Mutating a nanobody against a bacterial PIN family toxin

The target was a putative toxin component of a bacterial toxin-antitoxin system, from the PIN family.

Target sequence: MKVVLDTNIYAAAFATRGLCCDVYETCLSNHSIVIGMEILKEIRKVFSKKLKMPDEIIDRIIELIKSSCEIVIPAVIEKRVCRDHTDLHVIGTAVAGRVDCLVTGDSDLLTLHKYKWIEILSPREFWDRLSG

Starting nanobody, numbered sequentially like the target: QVQLVETGGGLVQPGGSLRLSCAASGFNITDVIIGWARQVPGKGLEWVSYIDFFDLIYYQDSVKGRFTISRDNAKSTVYLQMNSLKPEDTAVYYCATAKSYLDITTGMDSWGQGTQVTVSS

Predicted complex (target, then binder):
Amino acid sequence: MKVVLDTNIYAAAFATRGLCCDVYETCLSNHSIVIGMEILKEIRKVFSKKLKMPDEIIDRIIELIKSSCEIVIPAVIEKRVCRDHTDLHVIGTAVAGRVDCLVTGDSDLLTLHKYKWIEILSPREFWDRLSG
Amino acid sequence: QVQLVETGGGLVQPGGSLRLSCAASGFNITDVIIGWARQVPGKGLEWVSYIDFFDLIYYQDSVKGRFTISRDNAKSTVYLQMNSLKPEDTAVYYCATAKSYLDITTGMDSWGQGTQVTVSS
């Protein structure tokens, strides 16, 4: 399965051991992850400002993500798709990567349920689908 | 019962070496951020080095190139190899854990009794 993980999934995954950590690890092992440069920029900001990670740790996490993910340029998405226009690049990344799933905790994205062929799932919904 | 037991401290001359060990029990050391913090006289507690959930390692600038942290998951043990020791490294060294990066500066979840390292001629 090809997936896009939203910024807050990465934030939770690298902050503490939990569901998002498990989601990230299974995607690395058994699936394909697509990421865009805008998501990478957001990840760096969240790690620095919210999580207070040292810069050298952030740099190594960014290198890990880049080496393990397919990097794409986000497609342009119409502004009316999301109330929060800052989320458009996440959908654009999923379209450009032709992914199966977009995994997010963002309620605005989750209320779409689907965009084109892309299913929009919470971390719990994604995990439960894999477990059957 | 979470327990952390430090050993290996002592008195050394400047330029000397020590190896600290931390035996951990009651939890899986790969589920936490774990490492070494020190209490320098007249200063607060500060992280010296730690290993996170993805085996990423942090070193404080003052010890980079001189100290090496390692972890033996099978023995539930964390080590700190301290080389080229300086008088400024004199402190009580604690093995410590944090459950998240949000807690790393304010909320060591557990720590041991500490081991004294004294660097003096």
């Amino acid at each position: 399965m090809k997936v896009v993980l939203d910024t807050n999934i990465y934030a939770a995954a690298f902050a503490t051991r939990g569901l998002c950590c498990d989601v990230y690890e299974t995607c690395l092992s058994n699936h394909s992850i697509v990421i865009g440069m805008e998501i990478l920029k957001e990840i760096r900001k969240v790690f620095s400002k919210k999580l207070k990670m040292p810069d050298e740790i952030i740099d190594r996490i960014i290198e890990l993500i880049k080496s393990s993910c397919e990097i794409v340029i986000p497609a342009v998405i119409e502004k009316r798709v999301c109330r929060d226009h800052t989320d458009l690049h996440v959908i654009g990344t999923a379209v450009a990567g032709r992914v199966d799933c977009l995994v997010t905790g963002d309620s605005d994205l989750l209320t779409l349920h689907k965009y084109k062929w892309i299913e929009i799932l919470s971390p719990r919904e994604f995990w439960d689908r894999l477990s059957g | 019962q979470v327990q952390l037991v430090e050993t290996g401290g002592g008195l050394v001359q400047p330029g000397g070496s020590l190896r600290l060990s931390c035996a951990a029990s009651g939890f899986n050391i790969t589920d936490v951020i774990i490492g070494w913090a020190r209490q320098v006289p007249g200063k607060g507690l500060e992280w010296v080095s730690y290993i996170d959930f993805f085996d990423l390692i942090y070193y404080q600038d003052s010890v980079k190139g001189r100290f090496t942290i390692s972890r033996d998951n099978a023995k539930s043990t964390v080590y700190l190899q301290m080389n080229s020791l300086k008088p400024e490294d004199t402190a009580v060294y604690y093995c410590a854990t944090a459950k998240s990066y949000l807690d790393i500066t304010t909320g060591m979840d557990s720590w041991g009794q500490g081991t004294q390292v004294t660097v003096s001629s």

Every structure and outcome described here was a model's prediction, and none came from an experiment.

The first candidate changed A to R at position 98 and I to L at position 104, both in the binder's CDR3. The pair was predicted to make the binder more potent than the starting design. Neither position touched the target steadily, before or after. Elsewhere, however, binder F53 gained a backbone hydrogen bond to target R17, and binder S100 gained a hydrogen bond to the backbone of target A15. The mutations may have acted indirectly, by adjusting the loop, though their shares could not be separated. This candidate became the parent, the design on which further mutations were made.

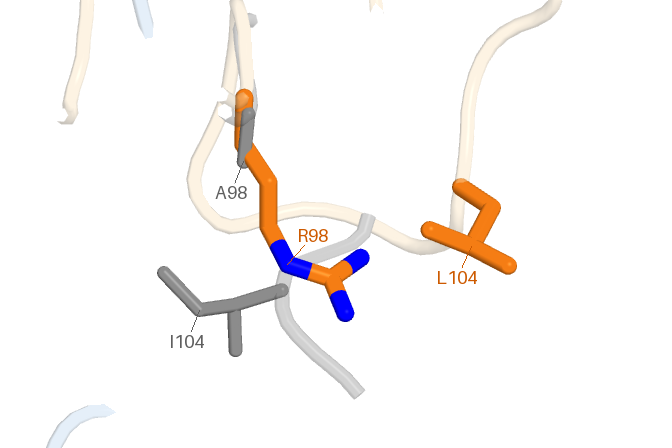
A to R at position 98 and I to L at position 104, with old side chains in gray and new ones in orange; target residues, blue in these close-ups, are too distant to appear here. The close-ups each come from a single predicted structure, whose polar contacts are dashed; the text goes by what most predictions agree on, which may be fewer bonds.

The next candidate changed T to G at position 30 in CDR1 and R back to A at position 98. With these mutations, predicted affinity fell below the parent's. Binder T30 had made a backbone hydrogen bond to target R17, whereas the more flexible glycine held no lasting contact. The bond from binder S100 to target A15 also vanished. That fitted the idea that R98 supported CDR3 from outside the interface, but either mutation could have caused the decline. The parent was kept.

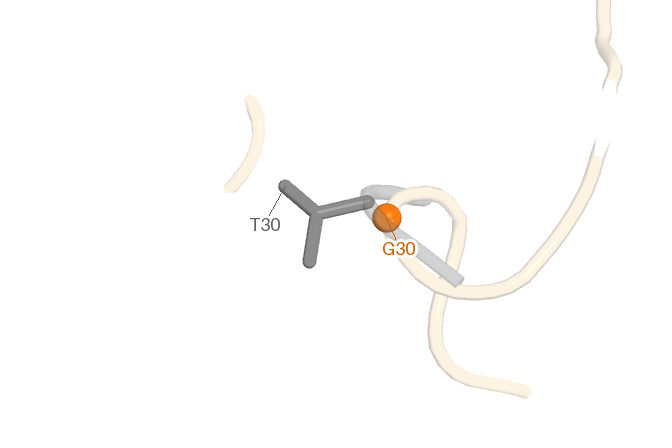
T to G at position 30, with no target residue near enough to be drawn.

Changing D to W at position 31 in CDR1 and F to W at position 53 in CDR2 seemed, in the model, to hurt binding badly. In the parent, binder D31 formed a salt bridge with target R17, while binder F53 lay against target F14, A15 and T16. The candidate could not be placed reliably on the target. Tryptophan cannot replace the charge of aspartate, and its double ring may have crowded the site of F53. Both mutations were dropped.

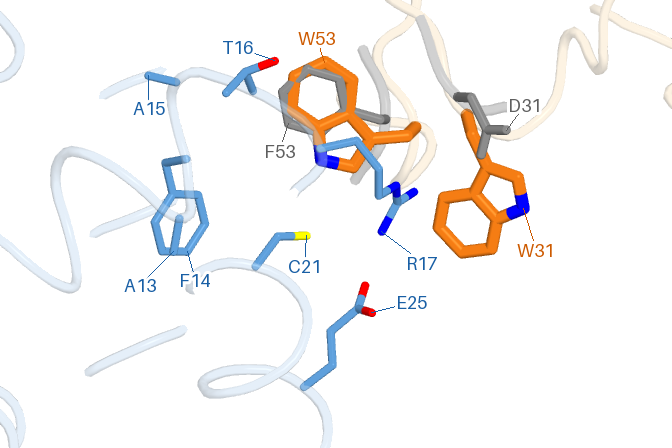
F to W at position 53 and D to W at position 31, overlaid on the parent's pose, with target A13 to R17, C21 and E25.

I to L at position 57 and Y to R at position 58, both in CDR2, were predicted to leave the binder far less potent. The binder's I57 had only grazed target E56 and I57, but its Y58 had rested on target P54 and I57. No dependable pose emerged for the candidate. A flexible, charged arginine was probably a poor substitute for a ring on that nonpolar patch, although the leucine may have contributed. The parent stood.

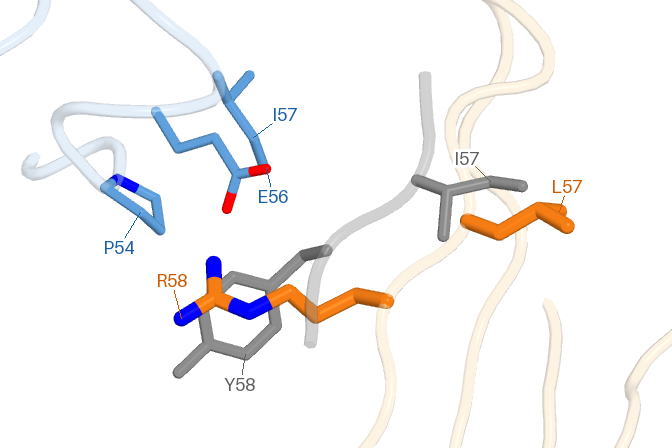
Y to R at position 58 and I to L at position 57, near target P54, E56 and I57.

When the binder carried only Y to F at position 58, its computed affinity fell. Phenylalanine covered target P54 and I57 just as tyrosine had, so the contacts did not explain the loss. The missing hydroxyl was the only chemical difference, suggesting that it mattered in some subtler way. Tyrosine was retained.

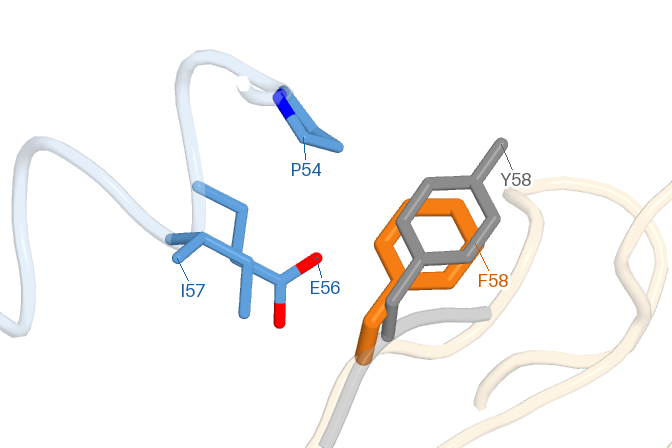
Y to F at position 58, beside target P54, E56 and I57.

F to W at position 54 in CDR2, combined with Y to G at position 58, appeared to hurt predicted binding. Binder F54 had nestled among target A13, F14, C21, Y24 and E25. Tryptophan kept most of that packing and made a hydrogen bond to the A13 backbone, while binder L102 picked up contact with target A15. Glycine, however, gave up target P54 and scarcely reached target I57. Losing the ring at 58 plausibly outweighed any gains, but tryptophan was not tested alone. Neither mutation was kept.

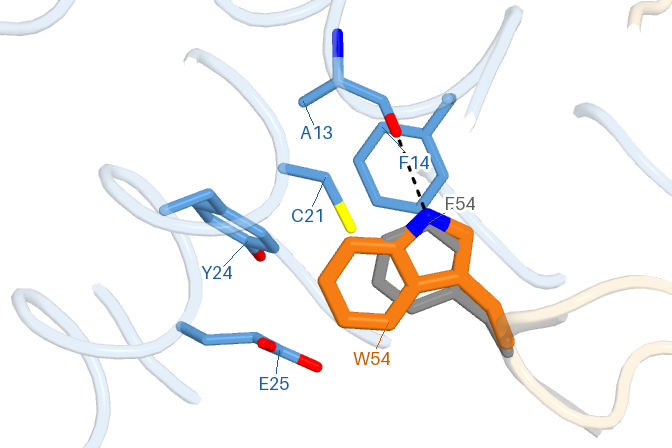
F to W at position 54, among target A13, F14, C21, Y24 and E25.

Y to K at position 50 and F to L at position 54, both in CDR2, were expected from the modelling to render the binder much less potent. Binder Y50 had only brushed target P54 and I57, whereas binder F54 had fitted against the target's helices around F14 and Y24. The model found no convincing arrangement for the new complex. Leucine may have underfilled the site at 54, and lysine may have put an unwelcome charge beside a nonpolar surface. The parent was unchanged.

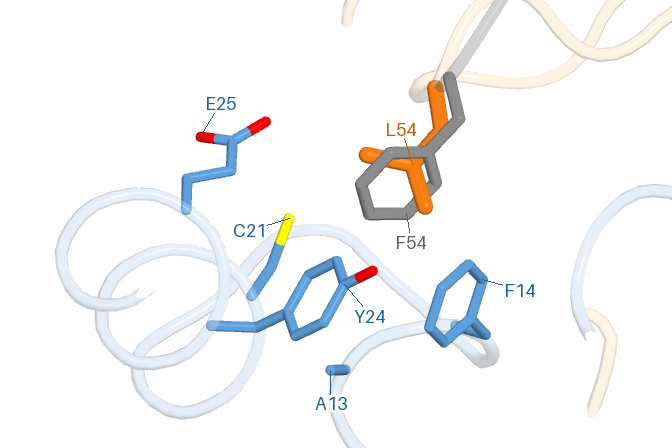
F to L at position 54, with target A13, F14, C21, Y24 and E25.

With T to D at position 30 and Y to D at position 58, the binder's modelled affinity declined. Binder D30 lost the backbone hydrogen bond to target R17 and only skimmed that residue, despite their opposite charges. Binder D58 still met target I57, but lost P54 and sat close to the negative charge of target E56, which probably repelled it. Binder L102 again gained contact with target A15, yet the candidate was set aside.

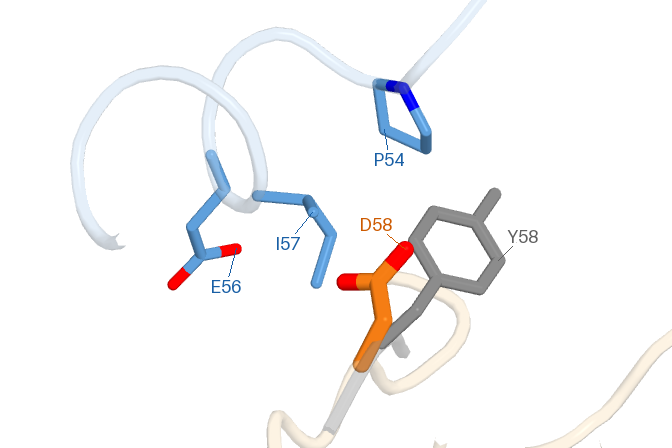
Y to D at position 58, near target P54, E56 and I57.

The single mutation F to R at position 53 seemed very damaging to predicted binding. The binder's phenylalanine had covered target F14, A15 and T16, with a backbone hydrogen bond to R17. With arginine, the pose became uncertain. The site likely favored a flat, nonpolar ring, and a positive charge near target R17 may have added to the mismatch. Phenylalanine stayed.

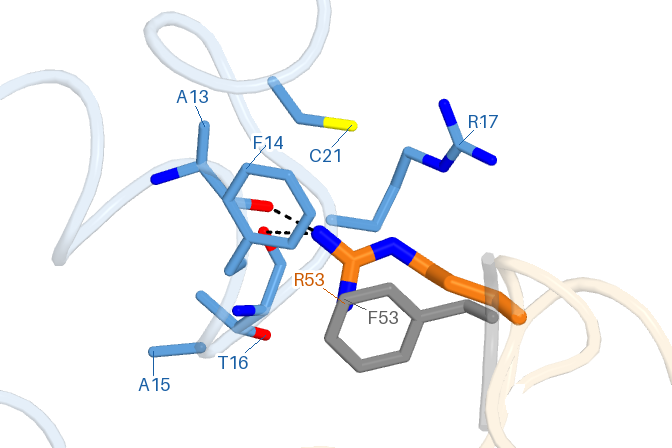
F to R at position 53, alongside target A13 to R17 and C21.

Y to L at position 50 and I to L at position 57 were predicted to make the binder far less potent. Both original residues had made only glancing contact, around target P54, E56 and I57, yet the candidate had no trustworthy pose. So little contact could hardly explain so large a loss. One or both residues may instead have helped hold CDR2 in shape. The mutations were discarded.

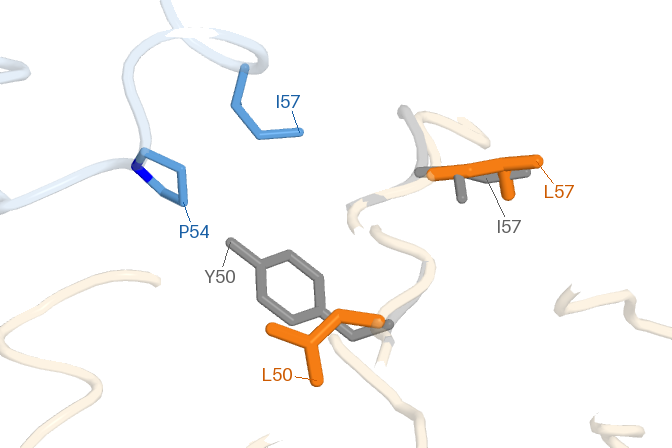
I to L at position 57 and Y to L at position 50, overlaid on the parent's pose, with target P54 and I57.

Once the binder carried S to D at position 100 in CDR3, its expected affinity dropped sharply. Serine had made a hydrogen bond to the backbone of target A15, and with aspartate the model could not settle on a binding mode. A serine hydroxyl can donate a hydrogen bond to a backbone carbonyl. Aspartate normally cannot, and it is costly to bury, which may explain the result. Serine was kept.

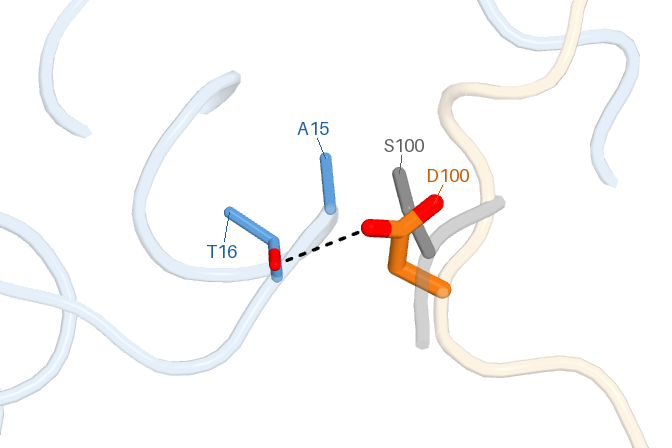
S to D at position 100, next to target A15 and T16.

F to L at position 53, together with L to I at position 56 in CDR2, looked severely harmful to computed binding. In the parent, binder F53 lay over target F14 to T16, and binder L56 leaned on the target helix bearing I57, R60 and I61. The candidate could not be docked with confidence. Both replacements were hydrophobic, so shape seemed the likelier problem: leucine lacks a flat ring, and isoleucine branches closer to the backbone. Neither was carried forward.

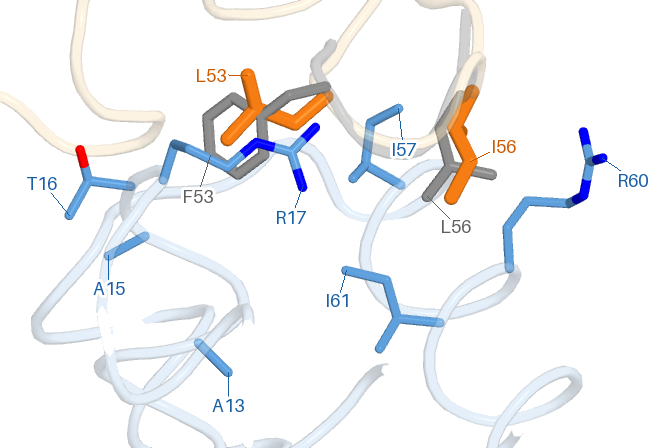
F to L at position 53 and L to I at position 56, overlaid on the parent's pose, with target A13, A15, T16, R17, I57, R60 and I61.

D to A at position 52 in CDR2 was predicted to render the binder more potent. Aspartate had just reached target I57, and alanine made no stable contact. Nearby, binder L56 gained packing against target F14, while binder F53 lost its backbone hydrogen bond to target R17. Removing an unpaired charge beside a hydrophobic surface may have let the loop sit more snugly. This candidate became the parent.

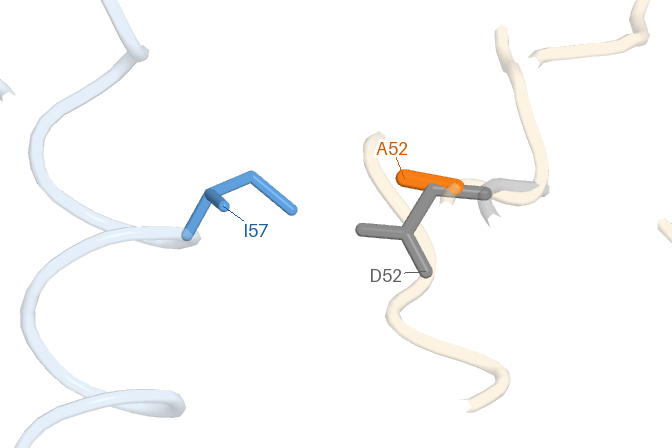
D to A at position 52, near target I57.

With Y to D at position 50 and L to E at position 104, predicted affinity fell steeply. Binder Y50 had lightly touched target P54 and I57, and binder L104 had no persistent contact. The candidate's placement was unreliable, and lost contacts offered little explanation. The new charges may have disturbed the binder's own packing. Every replacement of Y50 had fared badly, though always alongside another mutation. The parent was retained.

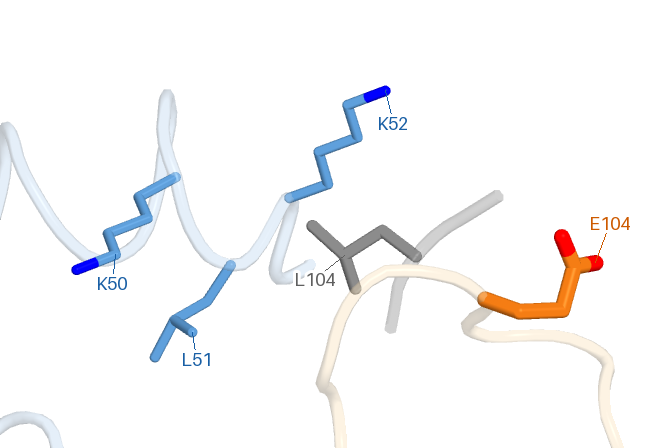
L to E at position 104, with target K50, L51 and K52.

L to N at position 56 seemed, by prediction, to hurt binding greatly. The binder's leucine had bridged target F14, I57 and I61, whereas asparagine kept only I57. Because the residues are similar in size, this lone mutation suggested that the site needed a nonpolar side chain. Leucine stayed.

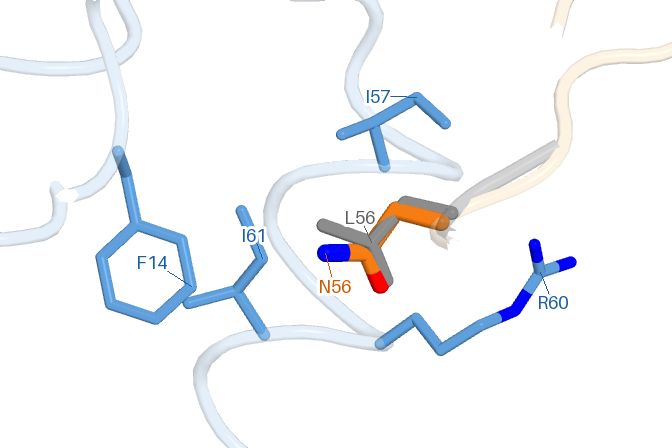
L to N at position 56, facing target F14, I57, R60 and I61.

L to Y at position 102 and D to G at position 103, both in CDR3, were predicted to make the binder more potent. Binder L102 had contacted target A15 and L51, and tyrosine kept these while extending to A12 and T16. Position 103 had no steady contact in either form, and binder K99 lost its backbone hydrogen bond to target T16. The broader ring was a plausible source of the gain, but glycine might also have helped by removing a charge or freeing the loop. Both mutations were kept.

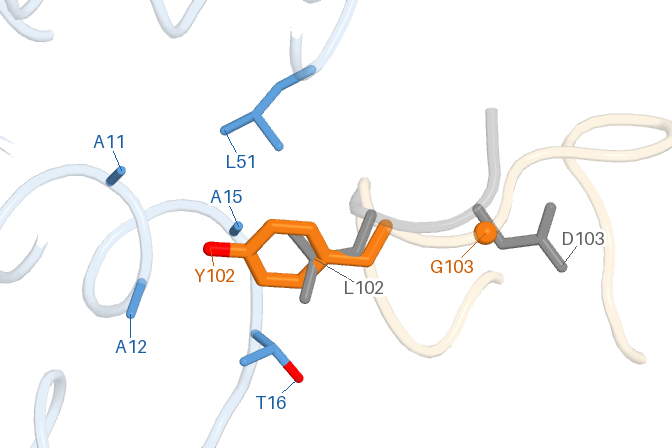
L to Y at position 102 and D to G at position 103, with target A11, A12, A15, T16 and L51.

That candidate was the best overall, with a confidently modelled interface and far better predicted binding than the starting nanobody. It carried D to A at position 52, A to R at 98, L to Y at 102, D to G at 103 and I to L at 104.

Final sequence: QVQLVETGGGLVQPGGSLRLSCAASGFNITDVIIGWARQVPGKGLEWVSYIAFFDLIYYQDSVKGRFTISRDNAKSTVYLQMNSLKPEDTAVYYCATRKSYYGLTTGMDSWGQGTQVTVSS

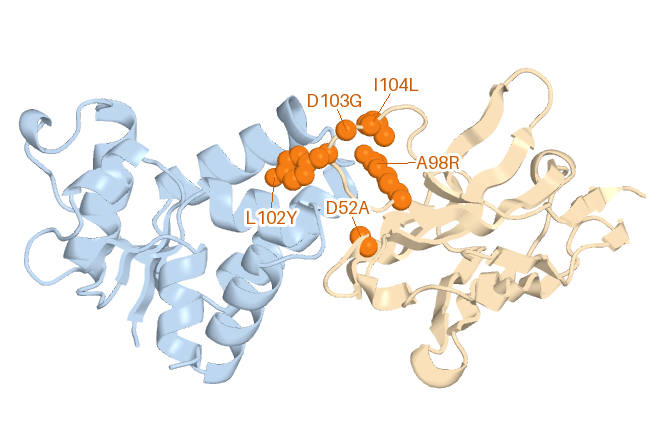
The whole final complex, with the target in pale blue, the binder in pale orange and side chains that differ from the start as orange spheres.

For this target, the predictions favored a well-fitted hydrophobic CDR2. That meant binder F53 over target A15 to R17, an aromatic ring at 54 against target F14, C21, Y24 and E25, leucine at 56 against target F14, R60 and I61, and tyrosine at 58 on target P54 and I57. In CDR3, they favored the small hydrogen-bonding S100 and the backbone of Y101 engaging target A15, with Y101 also covering target M53 and Y102 spanning target A12, A15, T16 and L51. Polar contacts completed the interface: binder T30 and D31 held target R17, and framework K64 paired with target E56.

The predictions disfavored arginine at binder position 53, asparagine at 56, aspartate at 100 and even phenylalanine at 58, and they preferred alanine to aspartate at 52. Evidence from paired mutations also argued for keeping R98, Y50 and the binder's I57, despite their slight or absent contact, and for avoiding a negative charge near target E56.